Student: The target is small ribosomal subunit protein uS15c from Cycas taitungensis.

Target sequence: MPKNSPIRSSLILKERRRSVESQIYHLTDRILRLTHHLELHRRDYSSQRGLWQILGKRKRLLVYLSKRNRPRYEDLIGQLSIRGLKIR

Starting nanobody: EVQLLESGGGEVQPGGSLRLSCAASGFLFHFYTMHWYRQAPGKQREWVSTIDFFGDTDYAESVKGRFTISRDNAKNTLYLQMSSLRAEDTAVYYCAREDYVPPGEFVWGQGTLVTVKP

Predicted starting complex, target first:
Amino acid sequence: MPKNSPIRSSLILKERRRSVESQIYHLTDRILRLTHHLELHRRDYSSQRGLWQILGKRKRLLVYLSKRNRPRYEDLIGQLSIRGLKIR
Amino acid sequence: EVQLLESGGGEVQPGGSLRLSCAASGFLFHFYTMHWYRQAPGKQREWVSTIDFFGDTDYAESVKGRFTISRDNAKNTLYLQMSSLRAEDTAVYYCAREDYVPPGEFVWGQGTLVTVKP
Repeated sequence: MPKNSPIRSSLILKERRRSVESQIYHLTDRILRLTHHLELHRRDYSSQRGLWQILGKRKRLLVYLSKRNRPRYEDLIGQLSIRGLKIR
Repeated sequence: EVQLLESGGGEVQPGGSLRLSCAASGFLFHFYTMHWYRQAPGKQREWVSTIDFFGDTDYAESVKGRFTISRDNAKNTLYLQMSSLRAEDTAVYYCAREDYVPPGEFVWGQGTLVTVKP
């Protein structure tokens, strides 16, 4: 918990969302940083491999969420505006 | 600078075939989900097909079995093989890259016209 912030209404809901949604947010941020890095360092094959791994991890989490809790998945997609990642 | 340049459009008879290409530059093509969209005159742009960064594909029901999306990551090129073309397939076809951020934005190509003569 950063700084003595007041506790909000539902910690359990925040914990679950932070468990899956937070991972997806962090992976999205890391994907952006790695793609930017690789634009400047195209022959960094270690980072290319890392990008492949986190893209796969993010996809697996999105599929998991879409199967386990469709409303949370739709809410997350709306917040990220990831239109092309719909499970079809 | 991000660029998507479509080519391969033209006039074709019903039942004919065309192969569309989209040359990508200015970004790490291999790591992006790519789409084909189309827009018939007077209509809204509609989704045609998707290929993700793992190579998994999906298609609109109206083109399933007739169109094949593919990618060549070594050439930074997206393809759409169209067969059994119908008059309703007449449209400008657009290549699109799906952005991770800002959410909900695509980078679009200029489009290539496909005309299926009745």

Tutor: Every structure and binding outcome here is predicted, not measured.

Student: The first mutant is Y100L, numbering sequentially along each chain. In the binder's CDR3 loop, Tyr100 rests against target Ile31, Leu55 and Arg58. Does leucine improve the fit?

Tutor: Yes, predicted binding improves, making this the current lead. Leu100 still meets target Ile31 and Leu55 and forms a backbone hydrogen bond to Arg58. The pose shifts, and binder Leu28 leaves target Thr35. A smaller, nonpolar side chain may settle better into this hydrophobic patch.

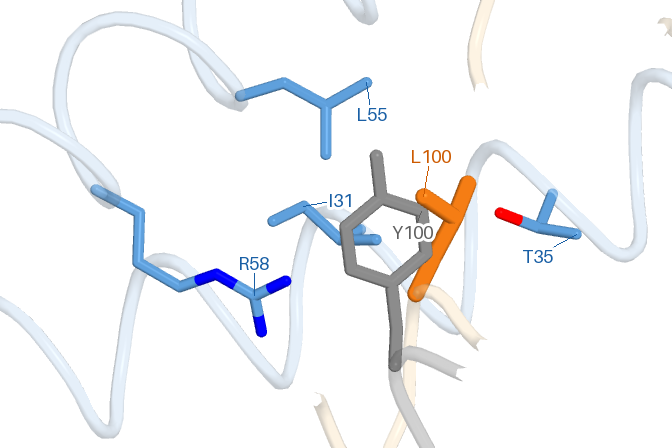
Y100L beside target Ile31, Thr35, Leu55 and Arg58 (blue), with the old side chain gray, the new one orange and the old binder laid onto the new pose. Throughout, dashed lines are the polar contacts of just the one model drawn; the text counts only contacts that most of the models share.

Student: L100Q puts glutamine where leucine meets target Ile31 and Leu55. Does that leave binding unchanged?

Tutor: No, predicted binding goes down, so leucine stays. Gln100 keeps those neighbors and hydrogen-bonds to target Thr35, but loses the backbone bond to Arg58. Its polar amide probably suits the oily surface less well.

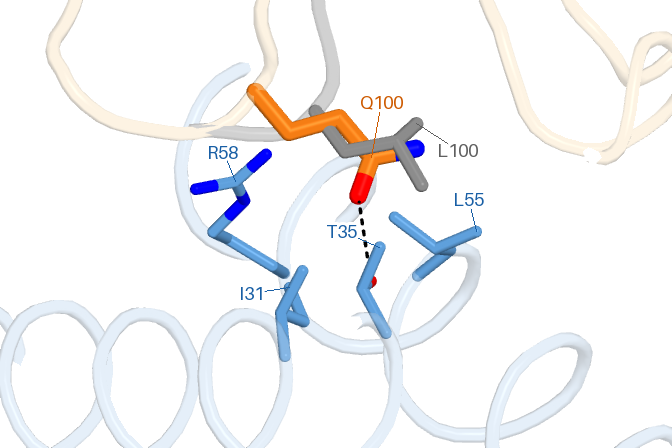
L100Q with target Ile31, Thr35, Leu55 and Arg58.

Student: In CDR1, binder Leu28 now lies against target Arg42. Is the L28F mutant stronger or weaker than the current lead?

Tutor: Neither; it is predicted to be about on par, and the edit is set aside. Phe28 reaches target Leu38 as well as Arg42, but the extra contact apparently adds little.

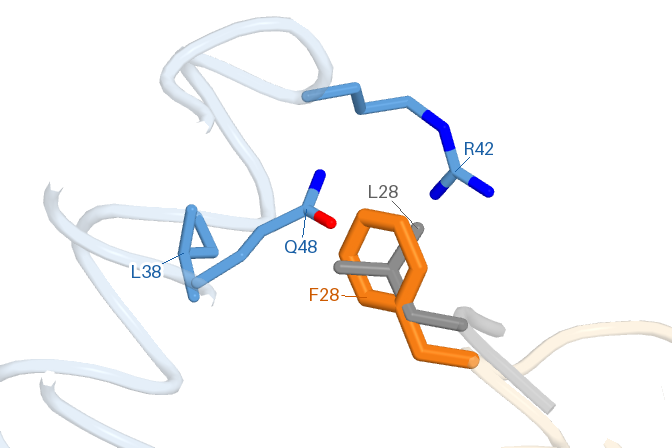
L28F with target Leu38, Arg42 and Gln48.

Student: Pro103 in the binder's CDR3 touches target Arg58. Suppose I claim that P103L binds better than the current lead. Do you agree?

Tutor: I agree: it is predicted to bind better and becomes the current lead. Leu103 keeps that contact and forms a hydrogen bond between its backbone and that of target Leu80. Proline lacks a backbone NH, so replacing it may permit this pairing. Elsewhere, binder Leu28 meets target Gln48, while target Lys59 gains a contact with binder Phe54 and a salt bridge with binder Asp56.

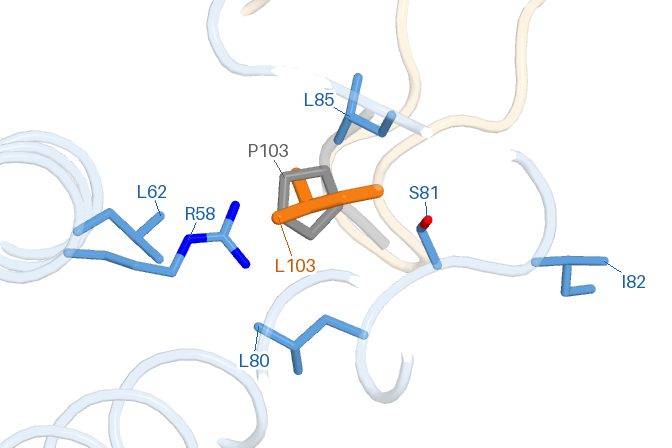
P103L with target Arg58, Leu62, Leu80 and Ser81.

Student: L100T shortens the binder side chain lying on target Ile31 and Leu55. Is binding diminished?

Tutor: Yes, greatly diminished in the prediction, so Leu100 remains. Threonine retains target Leu55 and the backbone bond to Arg58 but loses Ile31, probably because it is too short. The contacts just gained by binder Leu28, Phe54 and Asp56 also disappear.

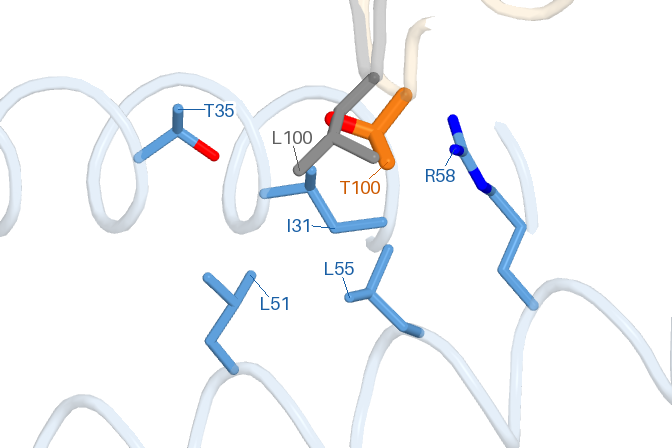
L100T with target Ile31, Thr35, Leu55 and Arg58.

Student: Binder Phe31, in CDR1, nestles among target Gln48, Leu51, Trp52 and Leu55. Does F31L improve complementarity?

Tutor: No, predicted binding is essentially unchanged, and Phe31 stays. Leu31 touches only target Leu51 and Trp52. Binder His30 gains a hydrogen bond to target Gln48, while binder Asp56 loses its salt bridge. Leucine seems to preserve enough of the hydrophobic contact.

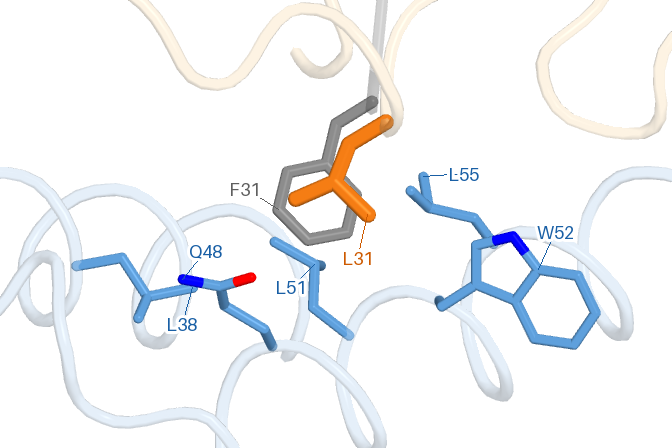
F31L with target Gln48, Leu51, Trp52 and Leu55.

Student: In CDR2, binder Phe54 covers target Trp52, Gly56 and Lys59. Does adding a hydroxyl with F54Y leave binding unchanged?

Tutor: Yes, it is modelled as about the same, so the current lead stands. Tyr54 keeps target Trp52 and Gly56, and binder Phe53 takes over the contact with target Lys59. Either aromatic ring appears to serve here.

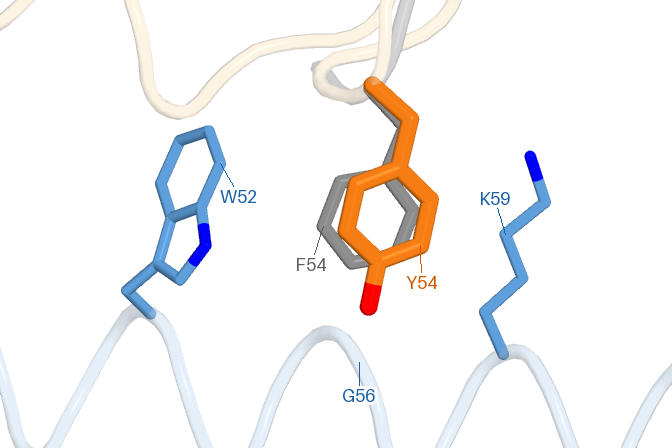
F54Y with target Trp52, Gly56 and Lys59.

Student: F31I replaces the binder ring among target Gln48, Leu51, Trp52 and Leu55 with isoleucine. Stronger or weaker than the current lead?

Tutor: Far weaker, by prediction, and it is dropped. Ile31 holds only target Leu51, and binder Leu28 loses target Gln48. Since leucine is tolerated, shape is the likely cause: isoleucine branches nearer the backbone and fails to reach target Trp52.

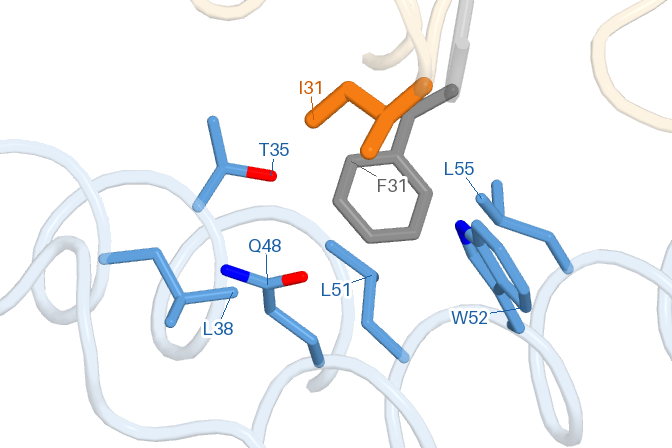
F31I with target Gln48, Leu51, Trp52 and Leu55.

Student: Binder Val101, in CDR3, sits against target Thr28, Ile31 and Leu32. My claim is that V101M beats the current lead. Agree or disagree?

Tutor: Disagree; it is predicted to bind worse, so valine stays. Met101 contacts only target Leu32. Compact valine probably fits this helical surface better than a long, flexible chain does.

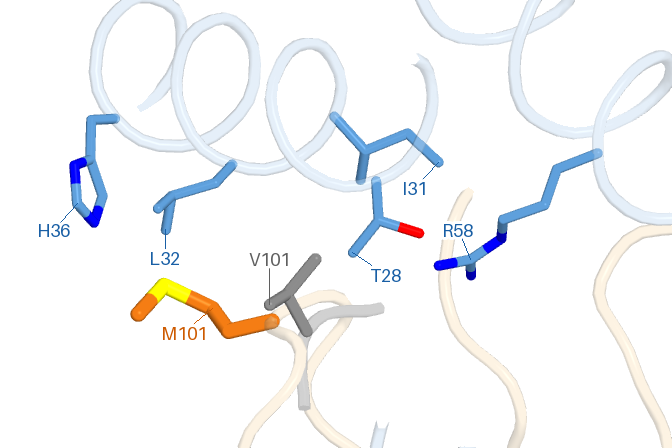
V101M with target Thr28, Ile31 and Leu32.

Student: Asp52 in the binder's CDR2 forms a salt bridge with target Lys59. Is binding diminished in the D52E mutant?

Tutor: No, predicted binding holds about level, and Asp52 is retained. Glutamate makes the same bridge, suggesting that charge matters more than length here. Binder His30 gains a hydrogen bond to target Gln48, while binder Leu28 loses that neighbor and binder Asp56 loses its bridge.

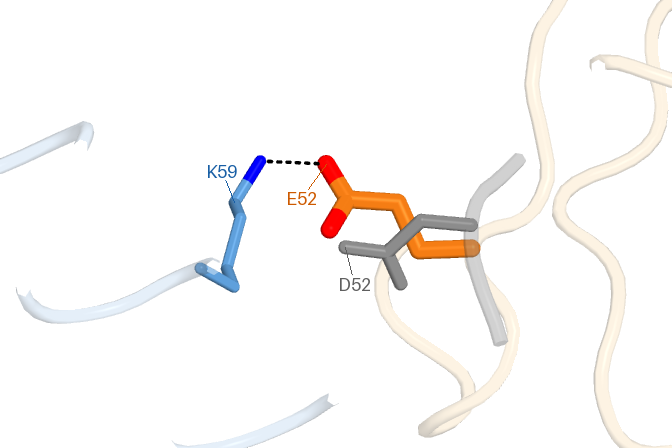
D52E with target Lys59.

Student: Binder Pro102, in CDR3, only grazes target Leu80. Does P102R improve the interface?

Tutor: Yes, computed binding improves, and this mutant becomes the current lead. Yet Arg102 merely brushes target Leu80 and Ser81, and binder Leu28 loses target Gln48. The contacts do not explain the gain.

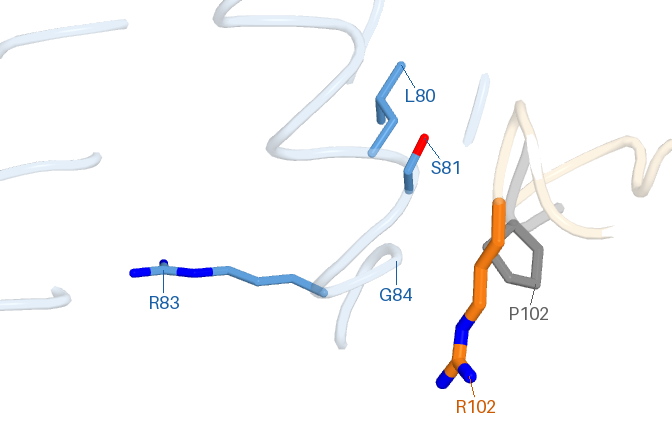
P102R with target Leu80, Ser81, Arg83 and Gly84.

Student: Binder Leu103 now leans on target Arg58 and has a backbone hydrogen bond to Ser81. Does removing its side chain with L103G leave binding unchanged?

Tutor: No, predicted binding falls sharply, so leucine is kept. Gly103 only skims target Ser81 through Gly84, and a new contact between binder framework Trp47 and target Arg88 does not compensate. Glycine probably both sacrifices packing and loosens the loop.

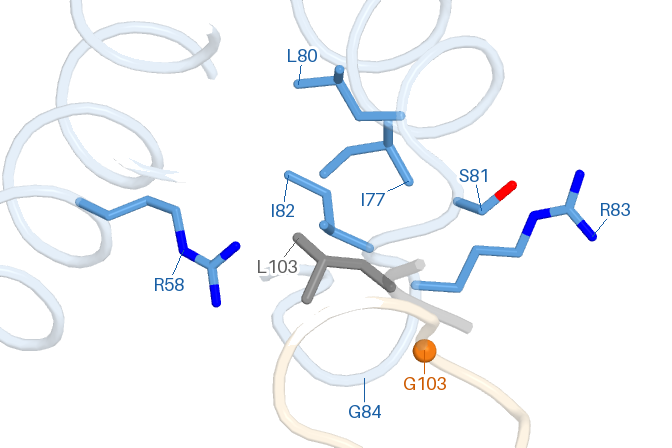
L103G with target Arg58, Ser81, Ile82, Arg83 and Gly84.

Student: In the current lead, binder Leu28 touches target Leu38. Is L28F stronger or weaker on this background?

Tutor: Neither; the prediction again puts it about on par, and Leu28 stays. The ring spans target Leu38 and Arg42, as before, so extra bulk here seems tolerated but unrewarded.

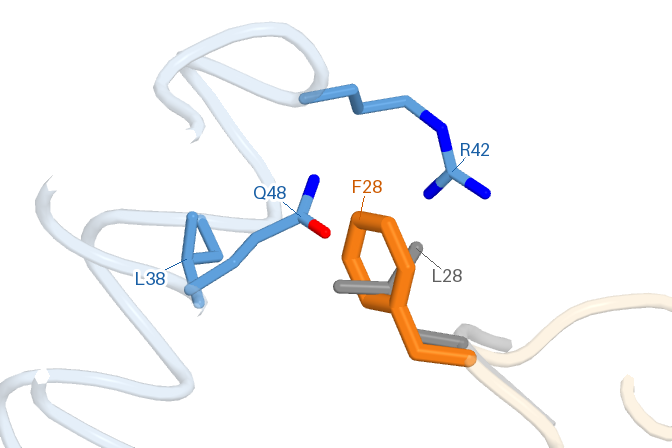
L28F beside target Leu38, Arg42 and Gln48.

Student: L103R puts a charge where binder leucine contacts target Arg58 and bonds to Ser81. Would you agree that it binds better than the current lead?

Tutor: I disagree; it is expected to bind worse and is not kept. Arg103 pairs its backbone with target Ser81 and lies along Ile82, Arg83 and Leu85, but leaves Arg58. Binder Phe54 also loses target Lys59. A positive side chain may be unwelcome beside target Arg58, whose hydrocarbon stem can accommodate leucine.

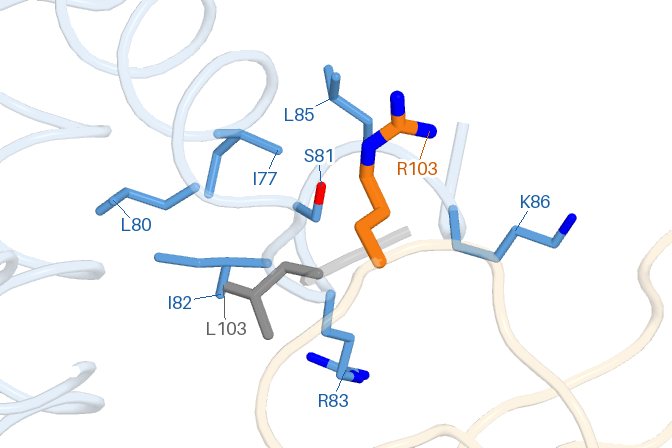
L103R with target Ser81, Ile82, Arg83 and Leu85.

Student: Tyr32 in the binder's CDR1 makes only glancing contact with target Thr35. Does Y32L diminish binding?

Tutor: Yes, modelled binding is diminished, so tyrosine stays. The new leucine has no consistent target contact. The pose shifts, bringing binder Phe27 onto target Leu38 and Arg42, and binder Leu28 onto target Thr35. Tyrosine may help support the binder's loops despite hardly touching the target.

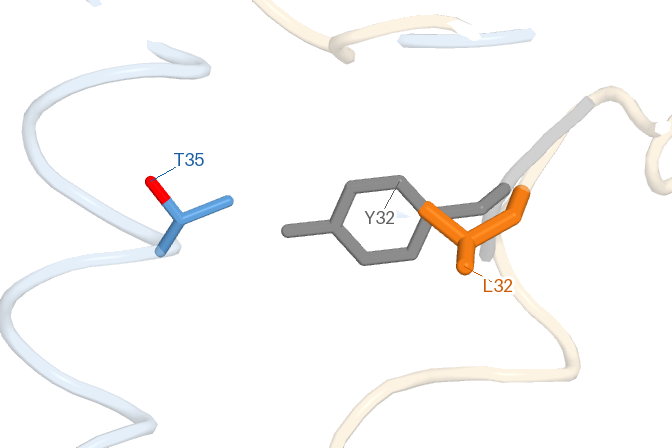
Y32L with target Thr35.

Student: Binder Leu100 still contacts target Ile31 and Leu55, with its backbone bond to Arg58. Does L100T improve the fit now that the binder carries Arg102?

Tutor: No, predicted binding worsens, and the current lead holds. Thr100 again keeps target Leu55 and the bond to Arg58 while losing Ile31, which supports the idea that this position needs leucine's reach.

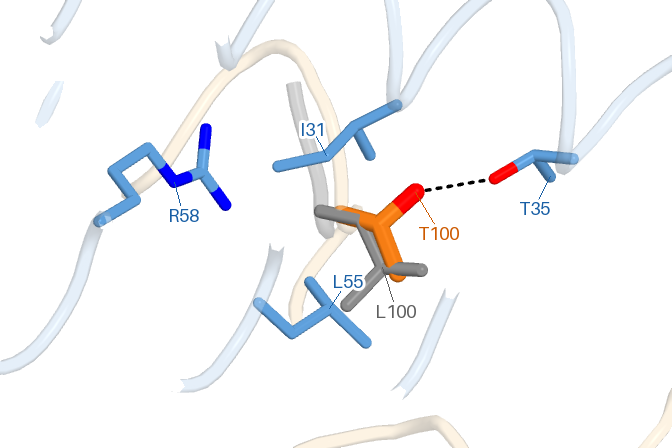
L100T beside target Ile31, Thr35, Leu55 and Arg58.

Student: L100Y restores the starting tyrosine in place of that leucine on target Ile31 and Leu55. Is binding left unchanged?

Tutor: No, it goes down in the prediction, so Leu100 stays. Tyr100 keeps leucine's contacts and adds packing and a hydrogen bond with target Thr35. However, binder Phe53 loses target Trp52, and binder Leu103 loses target Arg58. The larger ring may make its own contacts at the expense of others.

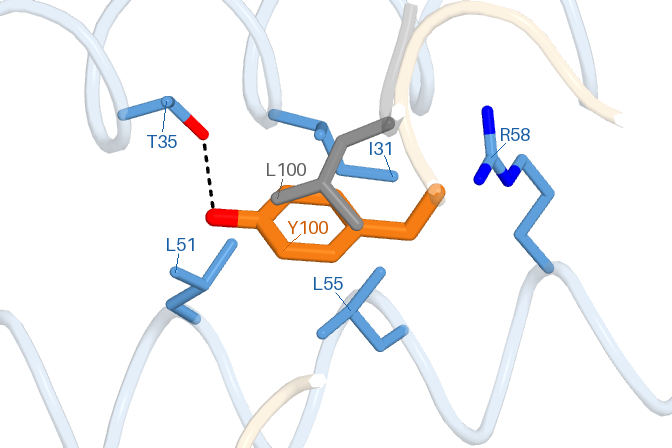
L100Y with target Ile31, Thr35, Leu55 and Arg58.

Student: Binder Phe53, in CDR2, lies across target Trp52, Leu55 and Gly56. Is the F53P mutant stronger or weaker than the current lead?

Tutor: Stronger, as predicted binding goes, and the edit is carried forward. Pro53 has no steady contact with the target, but neighboring Phe54 now reaches target Leu55. Proline may shape the loop so that the remaining ring sits better.

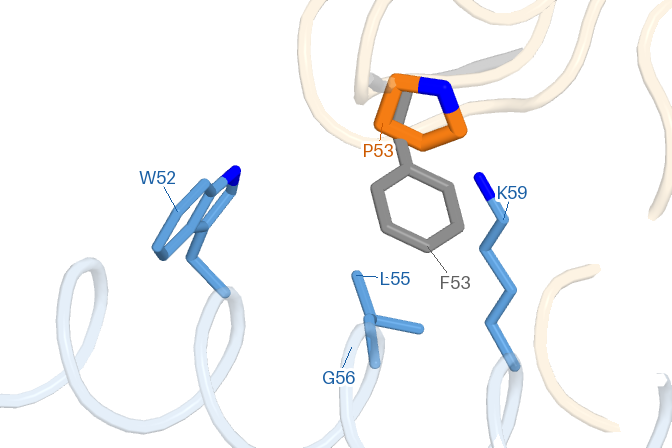
F53P with target Trp52, Leu55, Gly56 and Lys59.

Student: Which design is best overall?

Tutor: The one combining F53P, Y100L, P102R and P103L. It is predicted to bind far better than the start, and its interface is modelled with confidence.

Its sequence: EVQLLESGGGEVQPGGSLRLSCAASGFLFHFYTMHWYRQAPGKQREWVSTIDPFGDTDYAESVKGRFTISRDNAKNTLYLQMSSLRAEDTAVYYCAREDLVRLGEFVWGQGTLVTVKP

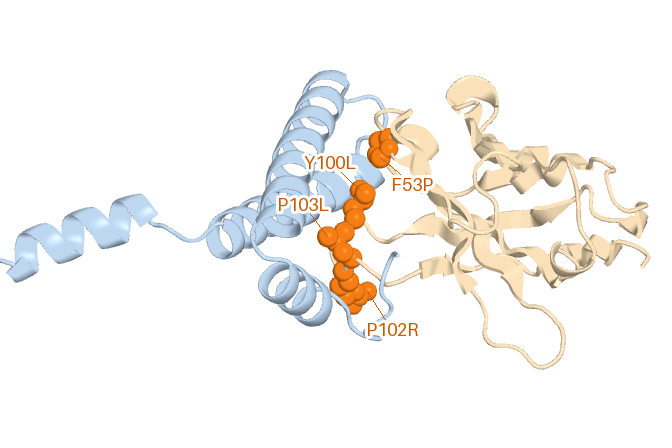
The whole final complex, with the target pale blue, the binder pale orange and the side chains that differ from the start as orange spheres.

Student: What does this target want from a binder?

Tutor: The predictions favor well-fitted hydrophobic side chains against its helices. In CDR3, that means Leu100 on target Ile31, compact Val101 on target Thr28, Ile31 and Leu32, and Leu103 on target Arg58, supported by backbone hydrogen bonds to target Arg58 and Leu80. Around target Trp52 and Leu55, they favor phenylalanine or leucine at binder position 31 and an aromatic ring at 54.

Acidic residues complement the target's positive charges: binder Asp52 and Asp56 pair with target Lys59, and binder Asp58 with target Arg88, which also rests against binder Trp47 and Thr50. Binder Tyr32, Pro53 and Arg102 are preferred over the alternatives tried, despite making little or no contact.

The predictions argue against glutamine, threonine or tyrosine at binder position 100, methionine at 101, proline or arginine at 103, and especially glycine at 103 or isoleucine at 31. Added contacts alone are a poor guide, since side-chain shape and its effect on neighboring residues appear to matter more.